# Supplementary Note: Side-Chain Swaps at the Helical Interface of a Minibinder for an ABM Domain-Containing Protein

## The site and the starting design

The target surface considered here posed a mixed chemical problem. Nonpolar side chains and a proline-containing loop offered grease to cover, but basic residues stood close by, and exposed backbone polar groups needed partners as well. A binder therefore had to bury nonpolar surface without leaving charge or hydrogen-bonding groups poorly matched. The target was an ABM domain-containing protein, and the binder was a minibinder of 81 residues. All structures and all binding outcomes described below were computed by models; none was measured.

Target sequence: MIYVVATLTIKPETRAEFIAAATACIAGTRKEPGNIAYDLHESVTDPSKMVFVEQWENAEALVPHRSTEHMKTFGRVAVQCMSAPPKIEIITPEKVDVR

Starting binder sequence: SKEEREKVERLLKLFRKKAKEEKYATEEELKEFAEAVKAGGMPLKEALDELAEILGTGYVDEGLFNVALELRDEYEKEKAQ

Modelled complex:
């Protein structure tokens, strides 16, 4: 089980377009085998910062995810909205304590 | 031209392959791609869409990403005129 944290920097004026495209991508991603959780979060203090927080059964599930039509479609919109390369953190936890 | 188009298409195929292998485009490959697109090998919008598909896979190649942003900015300038 892994977490992915993807931090994207967007032009704030493209917020509505970015969120609409992300919403469609989220719906498609949640149907993929091995996806446990997938959602977009907006920074409340920085209107340029958008963060995907994801949970997957294993890293092998990310391979077909990269080739889906919903990811390709999202990519075309994301490049129009972004002002810098994304930061992608793939996290293999030793332990998860749920409180 | 057909030659420039073929060069752009070969480089896009190479970038897709490198993305699947988690490898990075070289500075020479990026320069060659940008020059061929600017020489008319592919419309800016089409080239940008092709790069966006590669980059939208969660693959991070900062050099390739920066080329995509440069082409996007060029395309936006053309539309504003």
């Amino acid at each position: 089980m892994i977490y992915v944290v993807a931090t994207l920097t967007i032009k704030p004026e493209t917020r509505a377009e970015f969120i609409a495209a992300a919403t469609a991508c989220i719906a498609g991603t949640r149907k993929e085998p091995g996806n446990i959780a997938y959602d977009l979060h907006e920074s409340v203090t920085d209107p340029s910062k958008m963060v995907f927080v994801e949970q997957w059964e294993n890293a092998e599930a990310l391979v077909p995810h990269r080739s889906t039509e919903h990811m390709k479609t999202f990519g075309r919109v994301a490049v129009q909205c972004m002002s810098a390369p994304p930061k992608i953190e793939i996290i293999t936890p030793e332990k998860v304590d749920v409180r | 031209s057909k030659e420039e188009r073929e060069k752009v298409e070969r480089l896009l195929k190479l970038f897709r392959k490198k993305a699947k292998e988690e490898k990075y485009a070289t500075e020479e490959e990026l320069k060659e791609f940008a020059e061929a697109v600017k020489a008319g090998g592919m419309p800016l919008k089409e080239a940008l869409d092709e790069l966006a598909e590669i980059l939208g896979t969660g693959y991070v190649d900062e050099g390739l990403f920066n080329v995509a942003l440069e082409l996007r900015d060029e395309y936006e300038k053309e539309k504003a005129q």

In the starting model, two binder helices supplied most of the contacts. On helix 3, Leu48 and Ala52 lay against the target's Val79, Asp49 and Ala52 touched its Arg76, and Glu53 rested on its Lys72. Val60, in the loop that followed, covered the target's Ile88. On helix 4, Phe65 sat among Met82, Ala84, Pro85 and Pro86 of the target, and Glu62 also met Pro85. Further along, Glu76 formed a salt bridge with the target's Lys11. Arg72 hydrogen-bonded through its side chain to the target backbone at Val79 and Met82 and lay along Gln80, although its positive charge was close to that of Lys11.

Each trial was built on the current lead, meaning the best design so far, and a swap was carried forward only if it was predicted to improve binding.

## Helix 3 and helix 4 at the basic and polar edge

Trial 1 made the swap E53S. With it, the binder was predicted to end up binding just like the current lead, which at this stage was the starting design. Glu53 sat on helix 3 and rested against the target's Lys72. Ser53 was smaller and uncharged, and made only slight contact with Lys72 and Arg76 of the target. The original contact with Lys72 probably contributed little, since losing most of it carried no predicted cost.

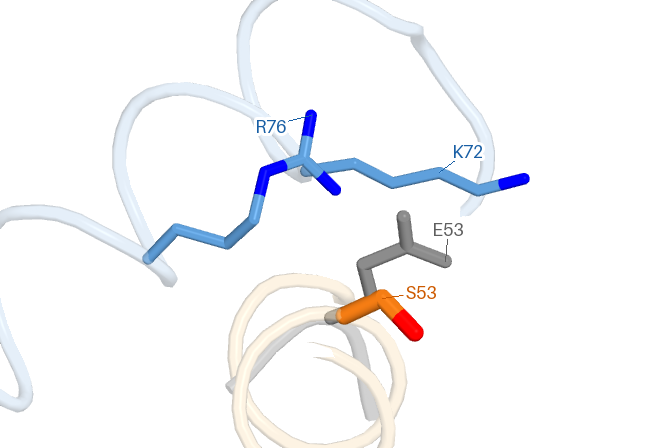
E53S on binder helix 3, shown with the target's Lys72 and Arg76; the old side chain is gray, the new one orange and the target residues blue. These views use one predicted model apiece and draw its polar contacts as dashes; some don't hold up in repeat predictions, and the text doesn't count them.

Trial 2 turned to helix 4 with R72T. With this swap in place, binding to the target was predicted to be far weaker than for the current lead. Arg72 had reached the target backbone at Val79 and Met82 and had covered part of Gln80. For Thr72 the model gave no binding arrangement that could be trusted, so no replacement contacts can be described. A likely factor is that threonine is too short to do the work of arginine.

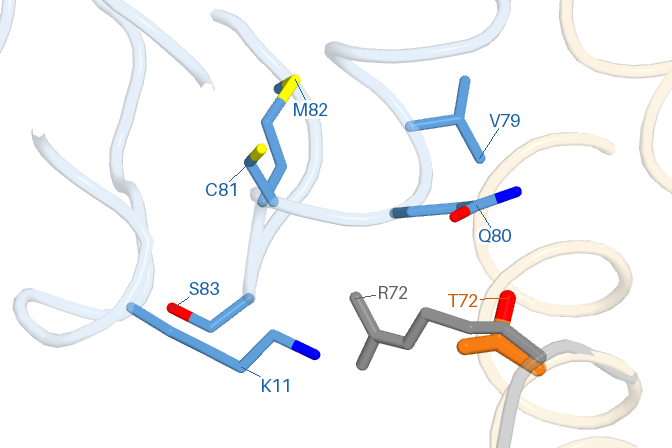
R72T on binder helix 4, shown with target residues Lys11, Val79, Gln80, Cys81, Met82 and Ser83.

Trial 3 placed an acid at the same position, R72E. Tested in the starting design, it was expected to come out behind the current lead. On paper, glutamate would remove the like-charge proximity between Arg72 and the target's Lys11. Here too, however, the predicted placement was too uncertain for the new contacts to be read, and the contacts alone cannot explain the result.

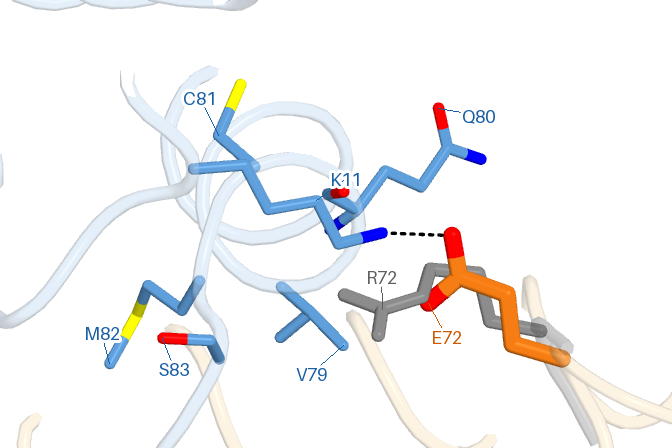
R72E in the starting design, shown with target residues Lys11, Val79, Gln80, Cys81, Met82 and Ser83.

Trial 4 returned to helix 3 with E53D. This swap was predicted to leave the binder a stronger one than the current lead, and it was carried forward. Asp53 gave up the glutamate's contact with the target's Lys72 and formed a salt bridge with Arg76. Elsewhere, the binder's Leu69 came to rest on the target's Ser83, and Arg72 gained a hydrogen bond to the backbone of Gln80. The new charge pair may account for part of the gain, as neither glutamate nor uncharged serine had formed one here.

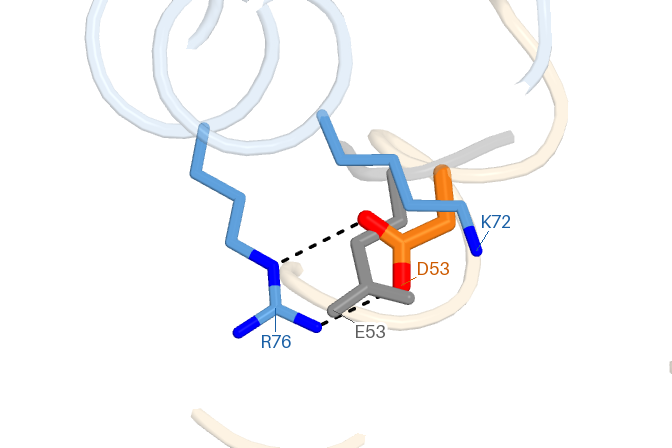
E53D on binder helix 3, shown with the target's Lys72 and Arg76.

Trial 5 changed a neighboring acid, D49S. With the serine in place, binding was predicted to be weaker than for the current lead, which now carried Asp53. Asp49 had both touched the target's Arg76 and formed a salt bridge with it; Ser49 kept only a slight contact. The binder's Leu48 also lost its hold on Val79, and Arg72 lost its hydrogen bond to the Gln80 backbone. A new salt bridge between the binder's Glu22 and the target's Arg66 did not make up the difference. Loss of the negative charge opposite Arg76 is a plausible cause.

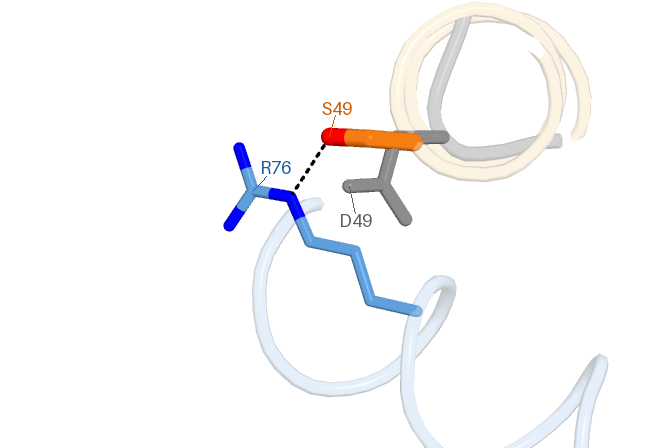
D49S on binder helix 3, shown with the target's Arg76.

Trial 6 tested a nonpolar side chain at position 72, R72L. It was expected to come out behind the current lead. Leu72 still covered the target's Gln80, but it could not replace the side-chain hydrogen bonds that Arg72 had made to the backbone of Val79, Gln80 and Met82. Contact between the binder's Leu48 and the target's Val79 was lost as well. The result suggests that nonpolar cover alone was not enough at this position.

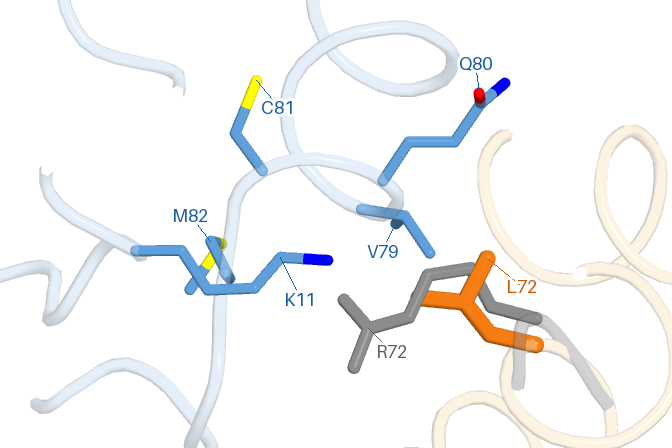
R72L on binder helix 4, shown with target residues Lys11, Val79, Gln80, Cys81 and Met82.

## The nonpolar faces of helices 3 and 4

Trial 7 introduced a charge into helix 4 with L69K. The binder carrying it was predicted to end up weaker than the current lead. Leu69 had lain against Ser83 and Ala84 of the target, whereas Lys69 made only slight contact with Ser83. Nearby, the binder's Phe65 no longer touched Pro86. Lysine was probably a poor substitute because its charge is costly to bury beside nonpolar neighbors.

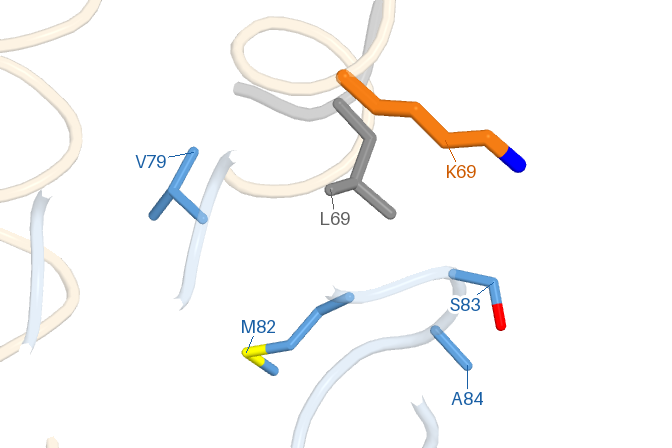
L69K on binder helix 4, shown with target residues Val79, Met82, Ser83 and Ala84.

Trial 8 enlarged a small residue on helix 3, A52L. With this swap in place, binding was predicted to be weaker than for the current lead. Ala52 had touched both Arg76 and Val79 of the target; Leu52 kept Val79 only. Phe65 gained contact with Val79, but three other binder residues lost theirs: Leu48 with Val79, Asp49 with Arg76, and Val60 with Ile88. The added bulk may have disturbed a close fit, so that one larger side chain cost several neighboring contacts.

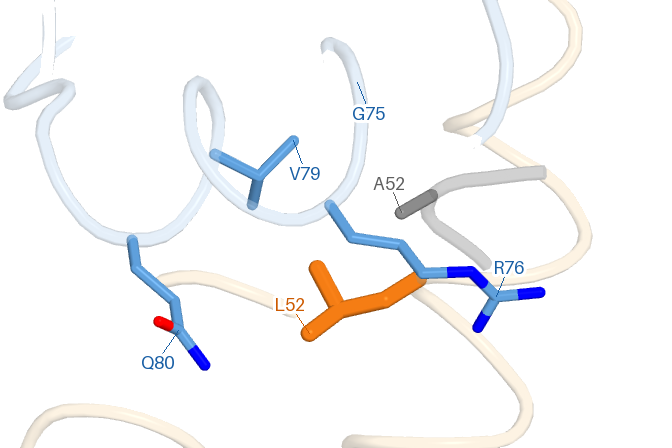
A52L on binder helix 3, shown with target residues Gly75, Arg76, Val79 and Gln80.

Trial 9 exchanged a nonpolar side chain for a polar one, L48Q. When tested, it was expected to fall behind the current lead. Leu48 had rested on the target's Val79. Gln48 gave up that contact and hydrogen-bonded to the target's Gln80 instead. The exchange appears to have been unfavorable, perhaps because a polar amide is a poor match for the nonpolar surface of Val79.

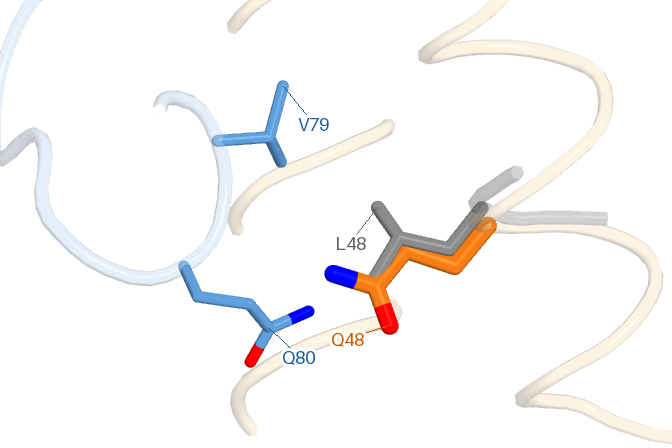
L48Q on binder helix 3, shown with the target's Val79 and Gln80.

## Along helix 4, from Lys11 to the proline loop

Trial 10 repeated R72E, this time in the lead that carried Asp53. The binder was predicted to end up far weaker than that lead. Now the model did show where the new side chain went: Glu72 formed a salt bridge with the target's Lys11. In exchange, the binder lost Arg72's hydrogen bonds to the backbone of Val79, Gln80 and Met82, along with contacts from Leu48 to Val79 and from Asp49 to Arg76. The likeliest reading is that those hydrogen bonds were worth more than a favorable charge pair with Lys11.

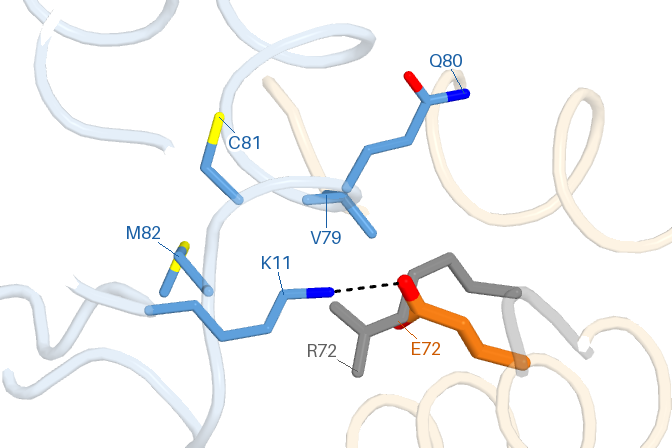
R72E in the design carrying Asp53, shown with target residues Lys11, Val79, Gln80, Cys81 and Met82.

Trial 11 made a modest change near the proline loop, N66T. With it in place, binding to the target was predicted to be weaker than for the current lead. Asn66 had made only slight contact with the target's Pro85, and Thr66 did the same. The contacts therefore do not explain the predicted loss.

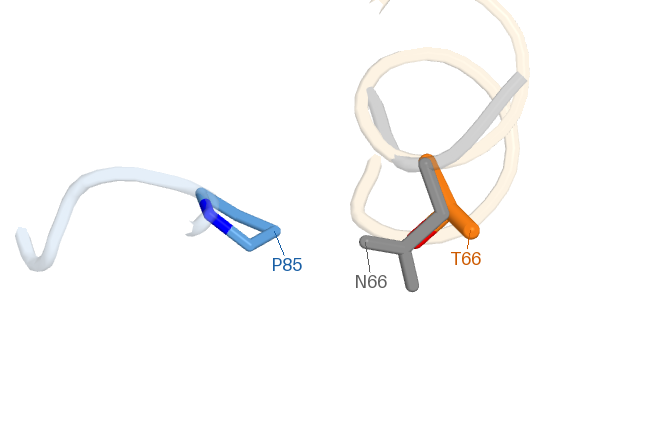
N66T on binder helix 4, shown with the target's Pro85.

Trial 12 exchanged one aromatic residue for another, Y75W. It was expected to come out level with the current lead, and the lead stayed as it was. Tyr75 had only grazed the target's Gln80, while the larger Trp75 rested firmly on it. The extra contact brought no predicted gain, possibly because Gln80 is polar and offers little to a large aromatic side chain.

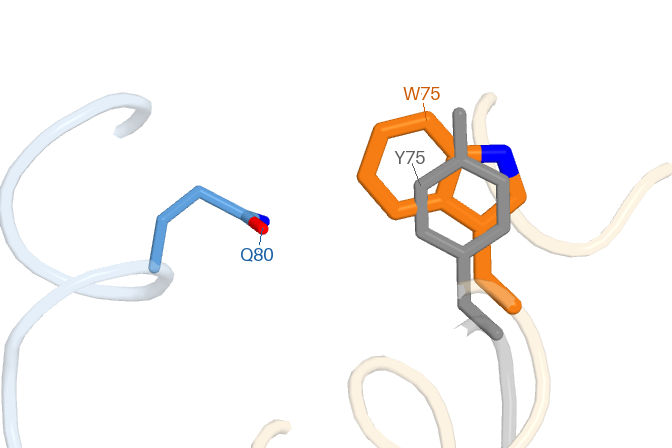
Y75W on binder helix 4, shown with the target's Gln80.

Trial 13 replaced an aromatic side chain with a branched aliphatic one, F65I. The binder was predicted to end up far weaker than the current lead. Phe65 had covered Met82, Pro85 and Pro86 of the target. Ile65 kept both prolines but lost Met82, which Leu69 of the binder then touched in place of Ser83. Isoleucine is smaller and not aromatic, and probably filled this nonpolar pocket less completely.

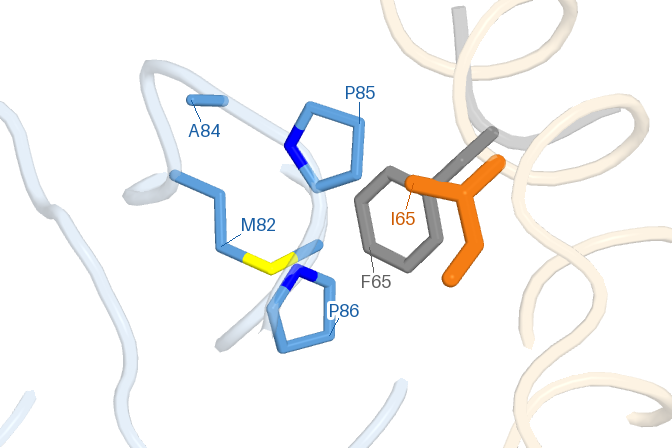
F65I on binder helix 4, shown with target residues Met82, Ala84, Pro85 and Pro86.

Trial 14 placed a large aromatic residue at a small position, A68Y. With this swap in place, binding was predicted to be stronger than for the current lead, and Tyr68 was carried forward alongside Asp53. Ala68 had made only slight contact with the target's Val79, which Tyr68 covered well. The binder's Phe65 also reached Val79, and Glu22 formed a salt bridge with the target's Arg66. There were losses too: Leu48 left Val79, and Asp49 and Ala52 no longer rested on Arg76. Better nonpolar cover of Val79 by the larger ring may have outweighed them.

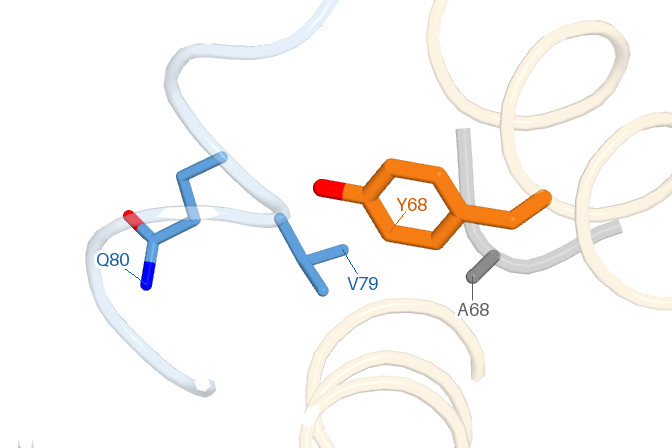
A68Y on binder helix 4, shown with the target's Val79 and Gln80.

## Positions without steady target contact

Trial 15 lengthened an acid on helix 4, D73E. It was expected to come out level with the current lead, which was kept. Neither Asp73 nor Glu73 held a steady contact with the target. The charge was also unchanged, so a neutral prediction is unsurprising.

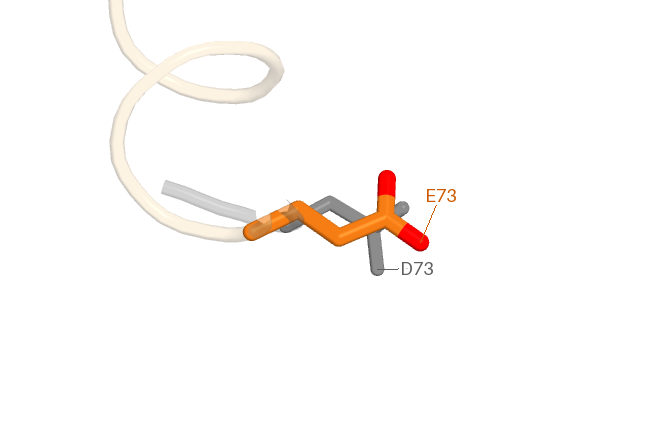
D73E on binder helix 4, with no target residue close enough to be drawn.

Trial 16 made a small polar change on helix 2, A39S. The binder was predicted to end up binding just like the current lead, which again stood. Neither Ala39 nor Ser39 held a steady contact with the target, which fits the absence of any predicted effect.

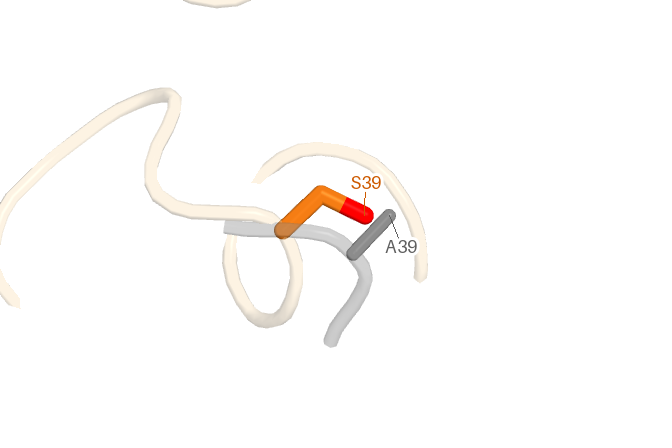
A39S on binder helix 2, with no target residue close enough to be drawn.

## The final design and what this target wants

The best design overall was the starting binder with E53D + A68Y, predicted to bind far more strongly than the start. Each swap had been predicted to help when it was added, A68Y in a design that already carried E53D.

Final binder sequence: SKEEREKVERLLKLFRKKAKEEKYATEEELKEFAEAVKAGGMPLKEALDELADILGTGYVDEGLFNVYLELRDEYEKEKAQ

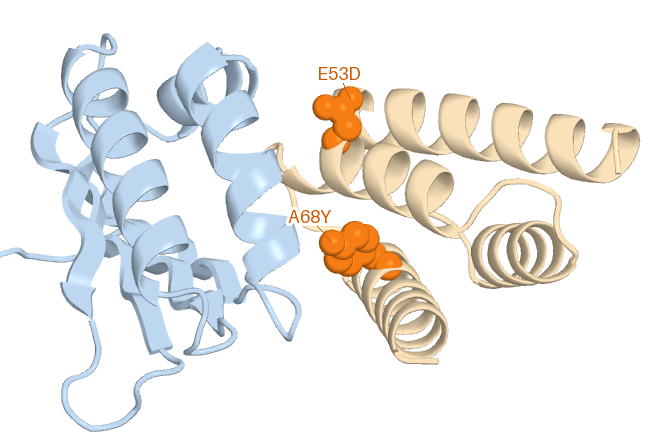
The whole final complex, with the target pale blue, the binder pale orange, and the changed side chains at positions 53 and 68 shown as orange spheres.

The predictions favored a binder that joins nonpolar cover to well-placed polar contacts. On helix 4, position 65 called for a large aromatic side chain against the target's Met82 and proline loop; isoleucine was much weaker there. Position 68 favored tyrosine over alanine, next to Val79. Position 69 favored leucine over lysine.

Position 72 favored arginine, whose side chain hydrogen-bonded to the target backbone at Val79, Gln80 and Met82. Threonine, leucine and glutamate were all predicted to be weaker, so the nearness of Lys11 was no reason to give arginine up. Glu76 already paired with that lysine, though no trial tested its worth.

On helix 3, the target's Arg76 favored acids. Aspartate at position 53 was preferred to glutamate or serine, and aspartate at 49 to serine, although Asp49 had no listed contact in the final model. Position 52 favored a small side chain, as leucine there was predicted to be weaker. Leucine was preferred to glutamine at 48, yet its contact with Val79 was absent from the final model, so the reason remains uncertain.

What the predictions advised against was charge in the nonpolar patch, extra bulk at position 52, and trading arginine's hydrogen bonds for a salt bridge with Lys11. More contact was not always better, as tryptophan at 75 showed, and the preference for asparagine over threonine at 66 remains unexplained.